Side-chain replacements in a minibinder against a bacterial phosphotyrosine phosphatase domain

The starting design was a helical minibinder of 67 residues, with its first and third helices resting against loops and helical patches of a bacterial phosphotyrosine protein phosphatase I domain-containing protein. Every structure and binding outcome here was computed, and none was measured.

Target sequence: MKKILVLCTGNSCRSIMAEAAINHYLKDQFIAYSAGVQPSVINPWAVRVLSELGIDTGAYYSKSVTEFLSREDLDLVITVCDHARESCPVFLKPVQQVHLGIEDPAPYSGLPEEEALPYFRKALEDVIDKVLGYLKTLD

Starting binder: RQYSPAERRYLGAVSLAYQKLIALEYRKGNLERVEEIAREYLEKYPDGPHVEDIKEYYRAVREKLAQ

On binder helix 1, Gln19, Tyr26 and Arg27 lay against target Val90, Leu92 and Pro94, respectively. On helix 3, Asp53, Glu56 and Tyr57 together covered target Thr66, Leu69, Ser70 and Leu92. Target Glu72 made a hydrogen bond with binder Tyr26 and a salt bridge with binder Lys64. Each replacement was made in the best binder so far, called the parent.

The first design changed glutamate 52 to serine and tyrosine 57 to tryptophan, both on helix 3. Glu52 had grazed target Thr66, while Tyr57 had touched Leu69 and Leu92 and hydrogen-bonded to the Val90 backbone. The predicted outcome for target engagement was a large loss. No reliable pose emerged. Tryptophan may have been too bulky, but the replacements were not separated.

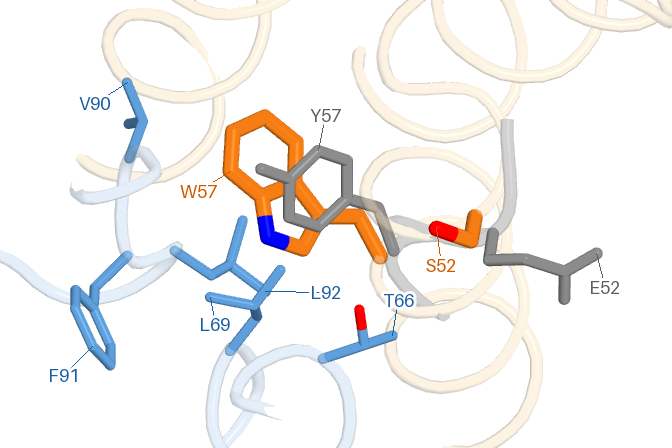
Tyrosine 57 to tryptophan and glutamate 52 to serine, with old side chains gray, new ones orange, and target residues including Thr66, Leu69, Val90 and Leu92 blue. Each close-up shows one of several predicted models, with close polar atoms joined by dashes; the text follows the consensus of the predictions, so the two can differ.

The next design changed arginine 27 to glutamine, where helix 1 met target Pro94. Following this replacement, the binder was predicted to bind more strongly, and it became the parent. Gln27 still lay against Pro94, so the contacts did not explain the gain.

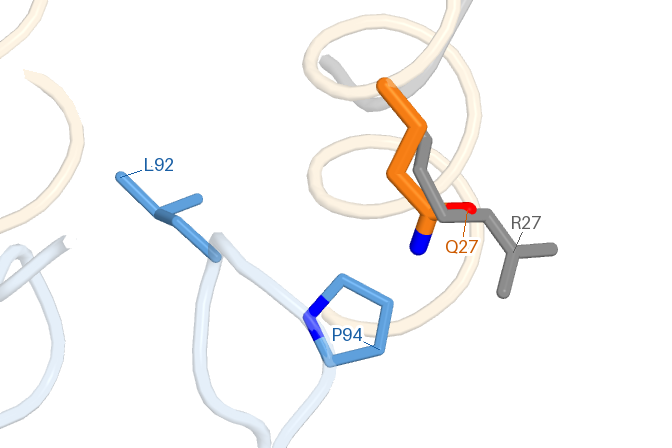
Arginine 27 to glutamine, with target Leu92 and Pro94.

Arginine 33 to lysine came together with aspartate 53 to tyrosine. Arg33, on helix 2, had no lasting target contact, while Asp53 had hydrogen-bonded to target Thr66 and touched Leu69. Adding the pair was expected to tighten binding, and both were carried forward. Tyr53 spread across target Val65, Thr66, Leu69 and Pro89 and hydrogen-bonded to the Ser87 backbone. Binder Gln19 gained a hydrogen bond to the target's Val90 backbone, and binder Glu56 shifted from Ser70 to Leu69. A ring plausibly suited this largely nonpolar patch better than a short acid, although Lys33, still away from the interface, was never tested alone.

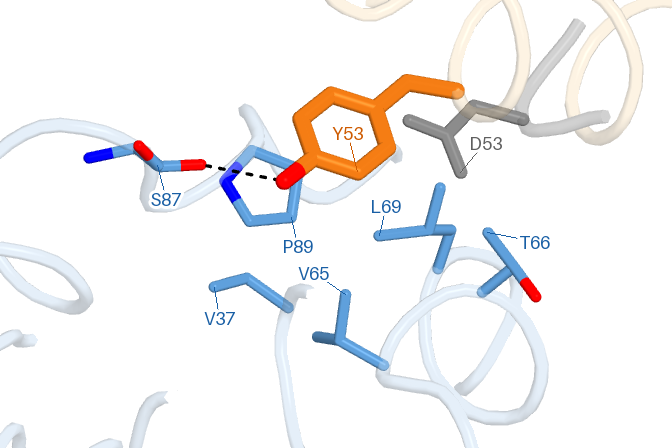
Aspartate 53 to tyrosine, with target Val65, Thr66, Leu69, Ser87 and Pro89.

Tyrosine 53 to glutamate was then paired with glutamate 56 to aspartate, altering that ring and its neighbour over target Thr66 and Leu69. The computed outcome was a large loss of engagement. The binder could not be placed with confidence. Putting charge on the nonpolar patch may have hurt, as may shortening residue 56.

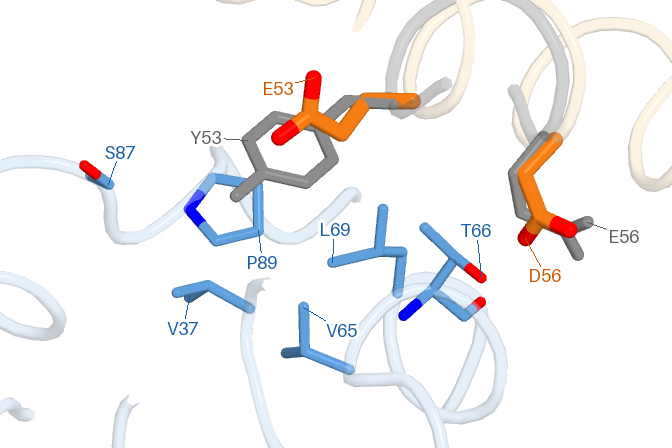
Tyrosine 53 to glutamate and glutamate 56 to aspartate, with target Val65, Thr66, Leu69 and Pro89.

Glutamate 56 to arginine changed only the residue over target Thr66 and Leu69. Afterward, the binder was predicted to bind far more weakly. Arg56 kept that packing and added hydrogen bonds to target Ser70 and the Thr66 backbone, so the contacts did not account for the loss. Charge reversal was one possible cause.

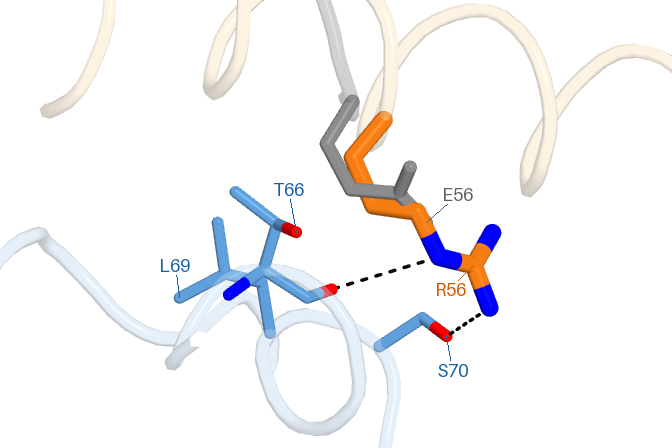
Glutamate 56 to arginine, with target Thr66, Leu69 and Ser70.

Alanine 60 to valine enlarged a helix 3 residue that had only brushed target Ser70. Adding it was expected to make binding tighter, and this design became the parent. Val60 sat against Ser70, probably filling space that alanine had left open. The gain came even though binder Tyr26 and Lys64 lost their polar links to target Glu72.

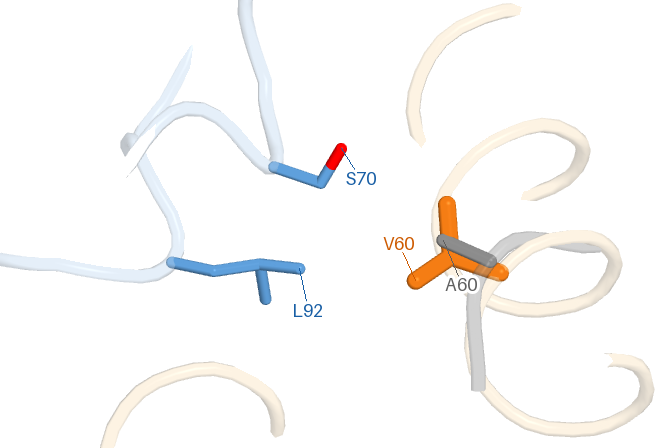
Alanine 60 to valine, with target Ser70 and Leu92.

Tyrosine 57 to arginine replaced the side chain that touched target Leu69 and Leu92 and bonded to the Val90 backbone. The modelled result was a large loss of engagement. The binder took a different pose, with Arg57 only skimming target Val47, Thr57 and Gly58. A flexible, charged side chain was presumably a poor partner for the leucines.

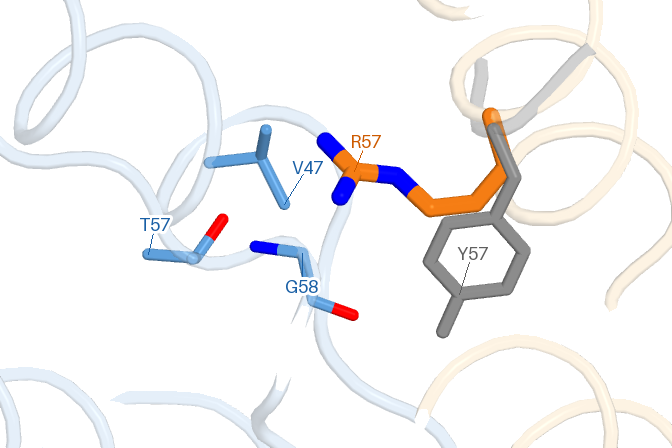
Tyrosine 57 to arginine, with the old binder laid onto the new pose near target Val47, Thr57 and Gly58.

Tyrosine 57 to phenylalanine removed just the hydroxyl from that same residue. Following this replacement, predicted binding was far weaker. Phe57 still touched target Leu69 and Leu92, and binder Tyr26 regained its bond to Glu72, but the hydrogen bond to the Val90 backbone was gone. This suggested that the site needed the hydroxyl as well as the ring.

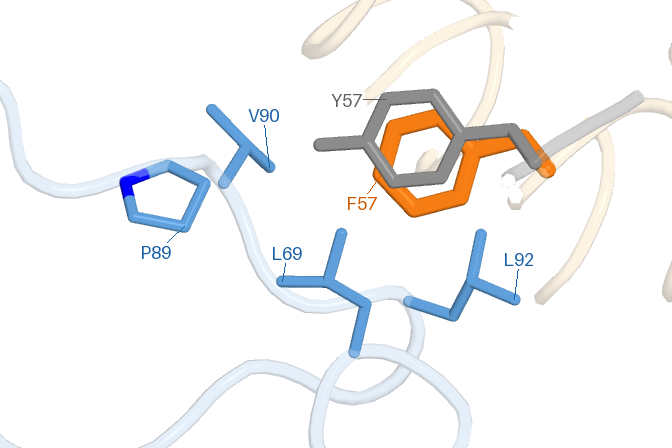
Tyrosine 57 to phenylalanine, with target Leu69, Val90 and Leu92.

Glutamate 52 to aspartate shortened a side chain that rested on target Thr66 in this parent. It was expected to make little difference to binding, and the parent stayed. Asp52 kept the contact, so either acid apparently reached far enough.

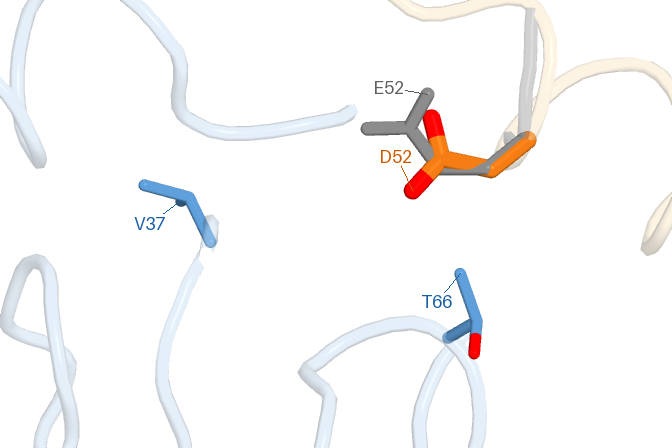
Glutamate 52 to aspartate, with target Val37 and Thr66.

Valine 60 to tyrosine put a ring at the position touching target Ser70. The predicted outcome was essentially no change, and valine was retained. Tyr60 reached target Leu92 as well as Ser70, and binder Tyr26 bonded to Glu72 again, but binder Glu52 left Thr66. Bulk beyond valine seemed to bring no net benefit.

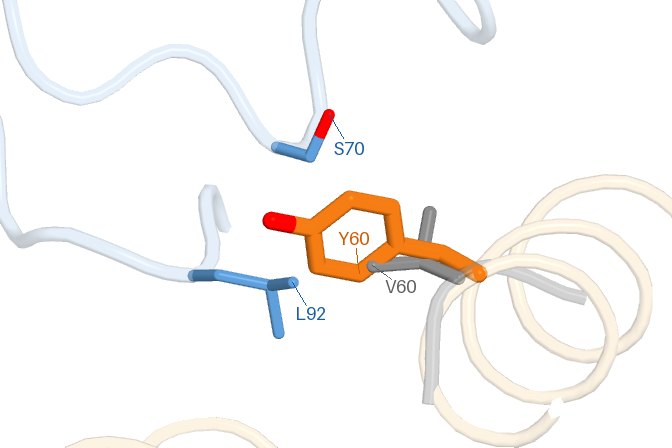
Valine 60 to tyrosine, with target Ser70 and Leu92.

Lysine 20 to tyrosine was combined with tyrosine 53 to isoleucine. Lys20, on helix 1, had grazed target Val90, while Tyr53 had covered the patch around Val65 and Pro89. With both, the binder was predicted to bind more weakly. Tyr20 settled on Val90, but Ile53 held only Pro89, and binder His50 and Glu52 came away from target Ser87 and Thr66. Reduced coverage at 53 was the likelier cause, though it was not isolated.

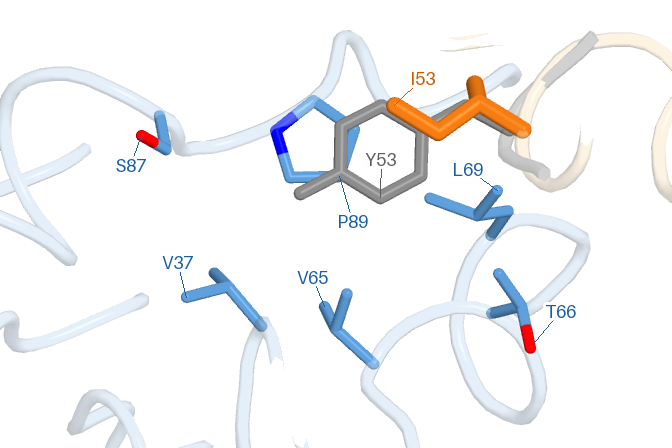
Tyrosine 53 to isoleucine, with target Val65, Thr66, Leu69, Ser87 and Pro89.

Glutamate 56 to aspartate was then made alone, over target Thr66 and Leu69. Adding it was expected to weaken binding. Asp56 kept those contacts, but binder Glu52 lost Thr66. Since the charge was unchanged, side-chain length probably mattered, or aspartate's lower tendency to form helices.

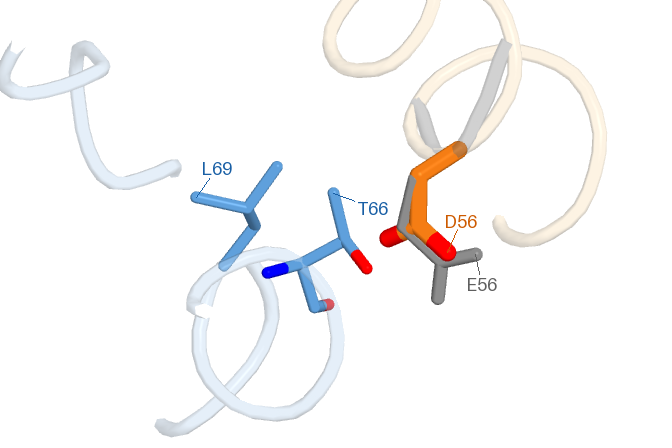
Glutamate 56 to aspartate, with target Thr66 and Leu69.

Isoleucine 22 to methionine altered a helix 1 residue in only faint contact with target Leu92. The computed outcome for engagement was a large loss. Met22 made no persistent target contact, binder Glu52 left Thr66, and binder Tyr26 bonded to Glu72. These small shifts hardly explained the drop. Perhaps the branched isoleucine had helped hold the binder's helices in place.

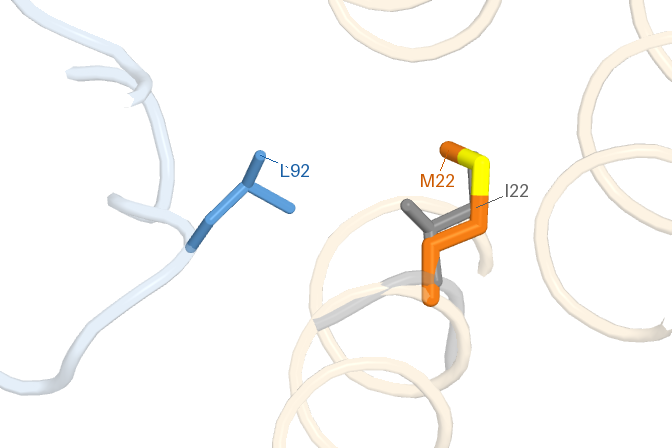
Isoleucine 22 to methionine, with target Leu92.

Leucine 16 to lysine changed a helix 1 residue that had just reached target Val90. Afterward, the binder was predicted to bind about as strongly as before, and the parent was kept. Lys16 hydrogen-bonded to the target's Cys88 backbone, a bond that may have gained little over contact with water.

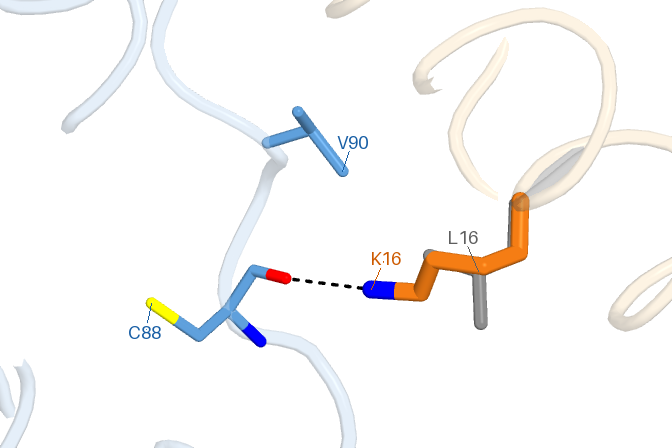
Leucine 16 to lysine, with target Cys88 and Val90.

Tyrosine 26 to phenylalanine came with glutamate 56 to aspartate. Tyr26 had leaned on target Leu92, and Glu56 on Thr66 and Leu69. Adding the pair was expected to make binding much weaker. The new residues kept that packing, while binder Glu52 lost Thr66. The drop exceeded that for Asp56 alone, hinting that the Tyr26 hydroxyl mattered, although the parent's contacts did not show why.

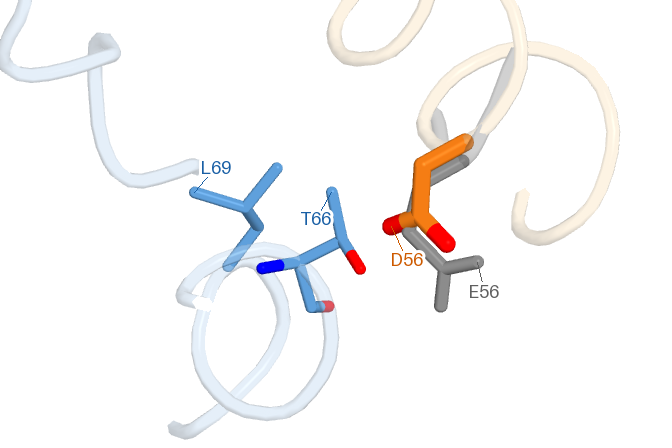
Glutamate 56 to aspartate in the paired design, with target Thr66 and Leu69.

Glutamate 56 to lysine reversed the charge over target Thr66 and Leu69. The predicted outcome was a loss of engagement. Lys56 preserved the packing, and binder Glu52 again lost Thr66. Taken with arginine and aspartate, this suggested a preference for both glutamate's charge and its length.

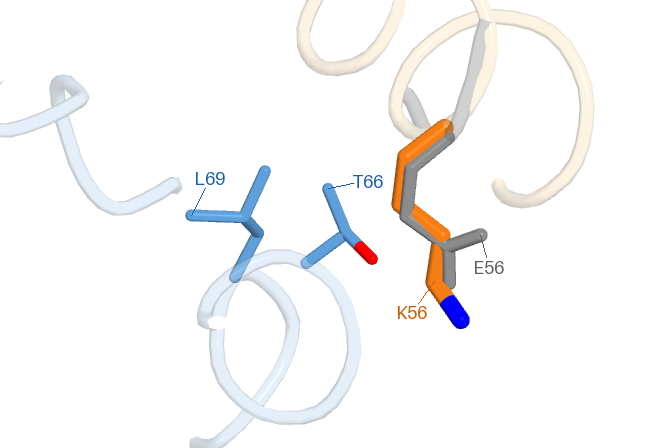
Glutamate 56 to lysine, with target Thr66 and Leu69.

Tyrosine 26 to lysine replaced the ring against target Leu92. Following it, the binder was predicted to bind more weakly. Lys26 still touched Leu92 and formed a salt bridge with target Glu72, which apparently did not make up for losing tyrosine.

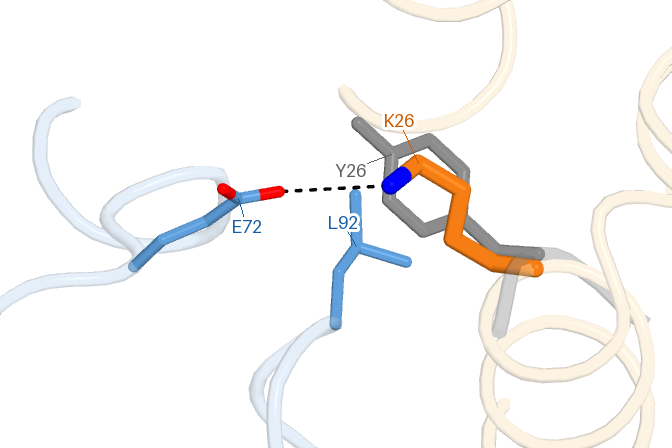
Tyrosine 26 to lysine, with target Glu72 and Leu92.

The best design overall carried arginine 27 to glutamine, arginine 33 to lysine, aspartate 53 to tyrosine and alanine 60 to valine. It had a confidently modelled interface and was predicted to bind far better than the starting design.

Final binder: RQYSPAERRYLGAVSLAYQKLIALEYQKGNLEKVEEIAREYLEKYPDGPHVEYIKEYYRVVREKLAQ

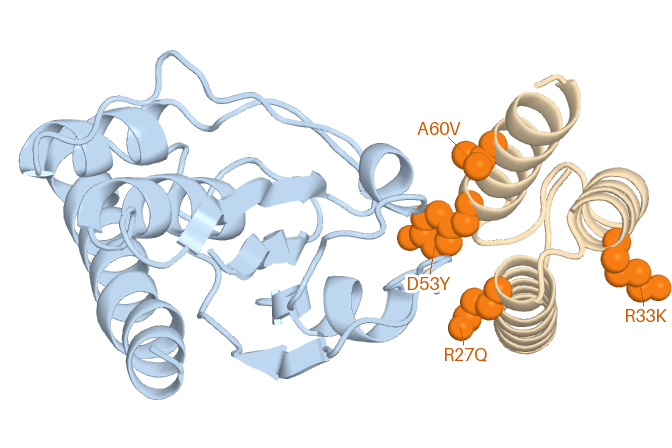
The final complex, with the target pale blue, the binder pale orange and side chains that differ from the start as orange spheres.

Against this target, the predictions favored tyrosines at binder positions 53 and 57, each covering nonpolar surface while hydrogen-bonding to the target backbone, at Ser87 and Val90 respectively. Around them they favored glutamate at 56 and something larger than alanine at 60, where valine was enough. On helix 1 they favored isoleucine at 22, tyrosine at 26 and glutamine at 27, with the unvaried Gln19 holding target Val90. Positions 16 and 52 tolerated lysine and aspartate, respectively.

The predictions argued against replacing either central tyrosine, even with phenylalanine at 57, and against a shorter or positive side chain at 56. They also gave little reason to chase extra polar contacts, since new bonds to target Ser70, Glu72 or Cys88 never came with an improvement.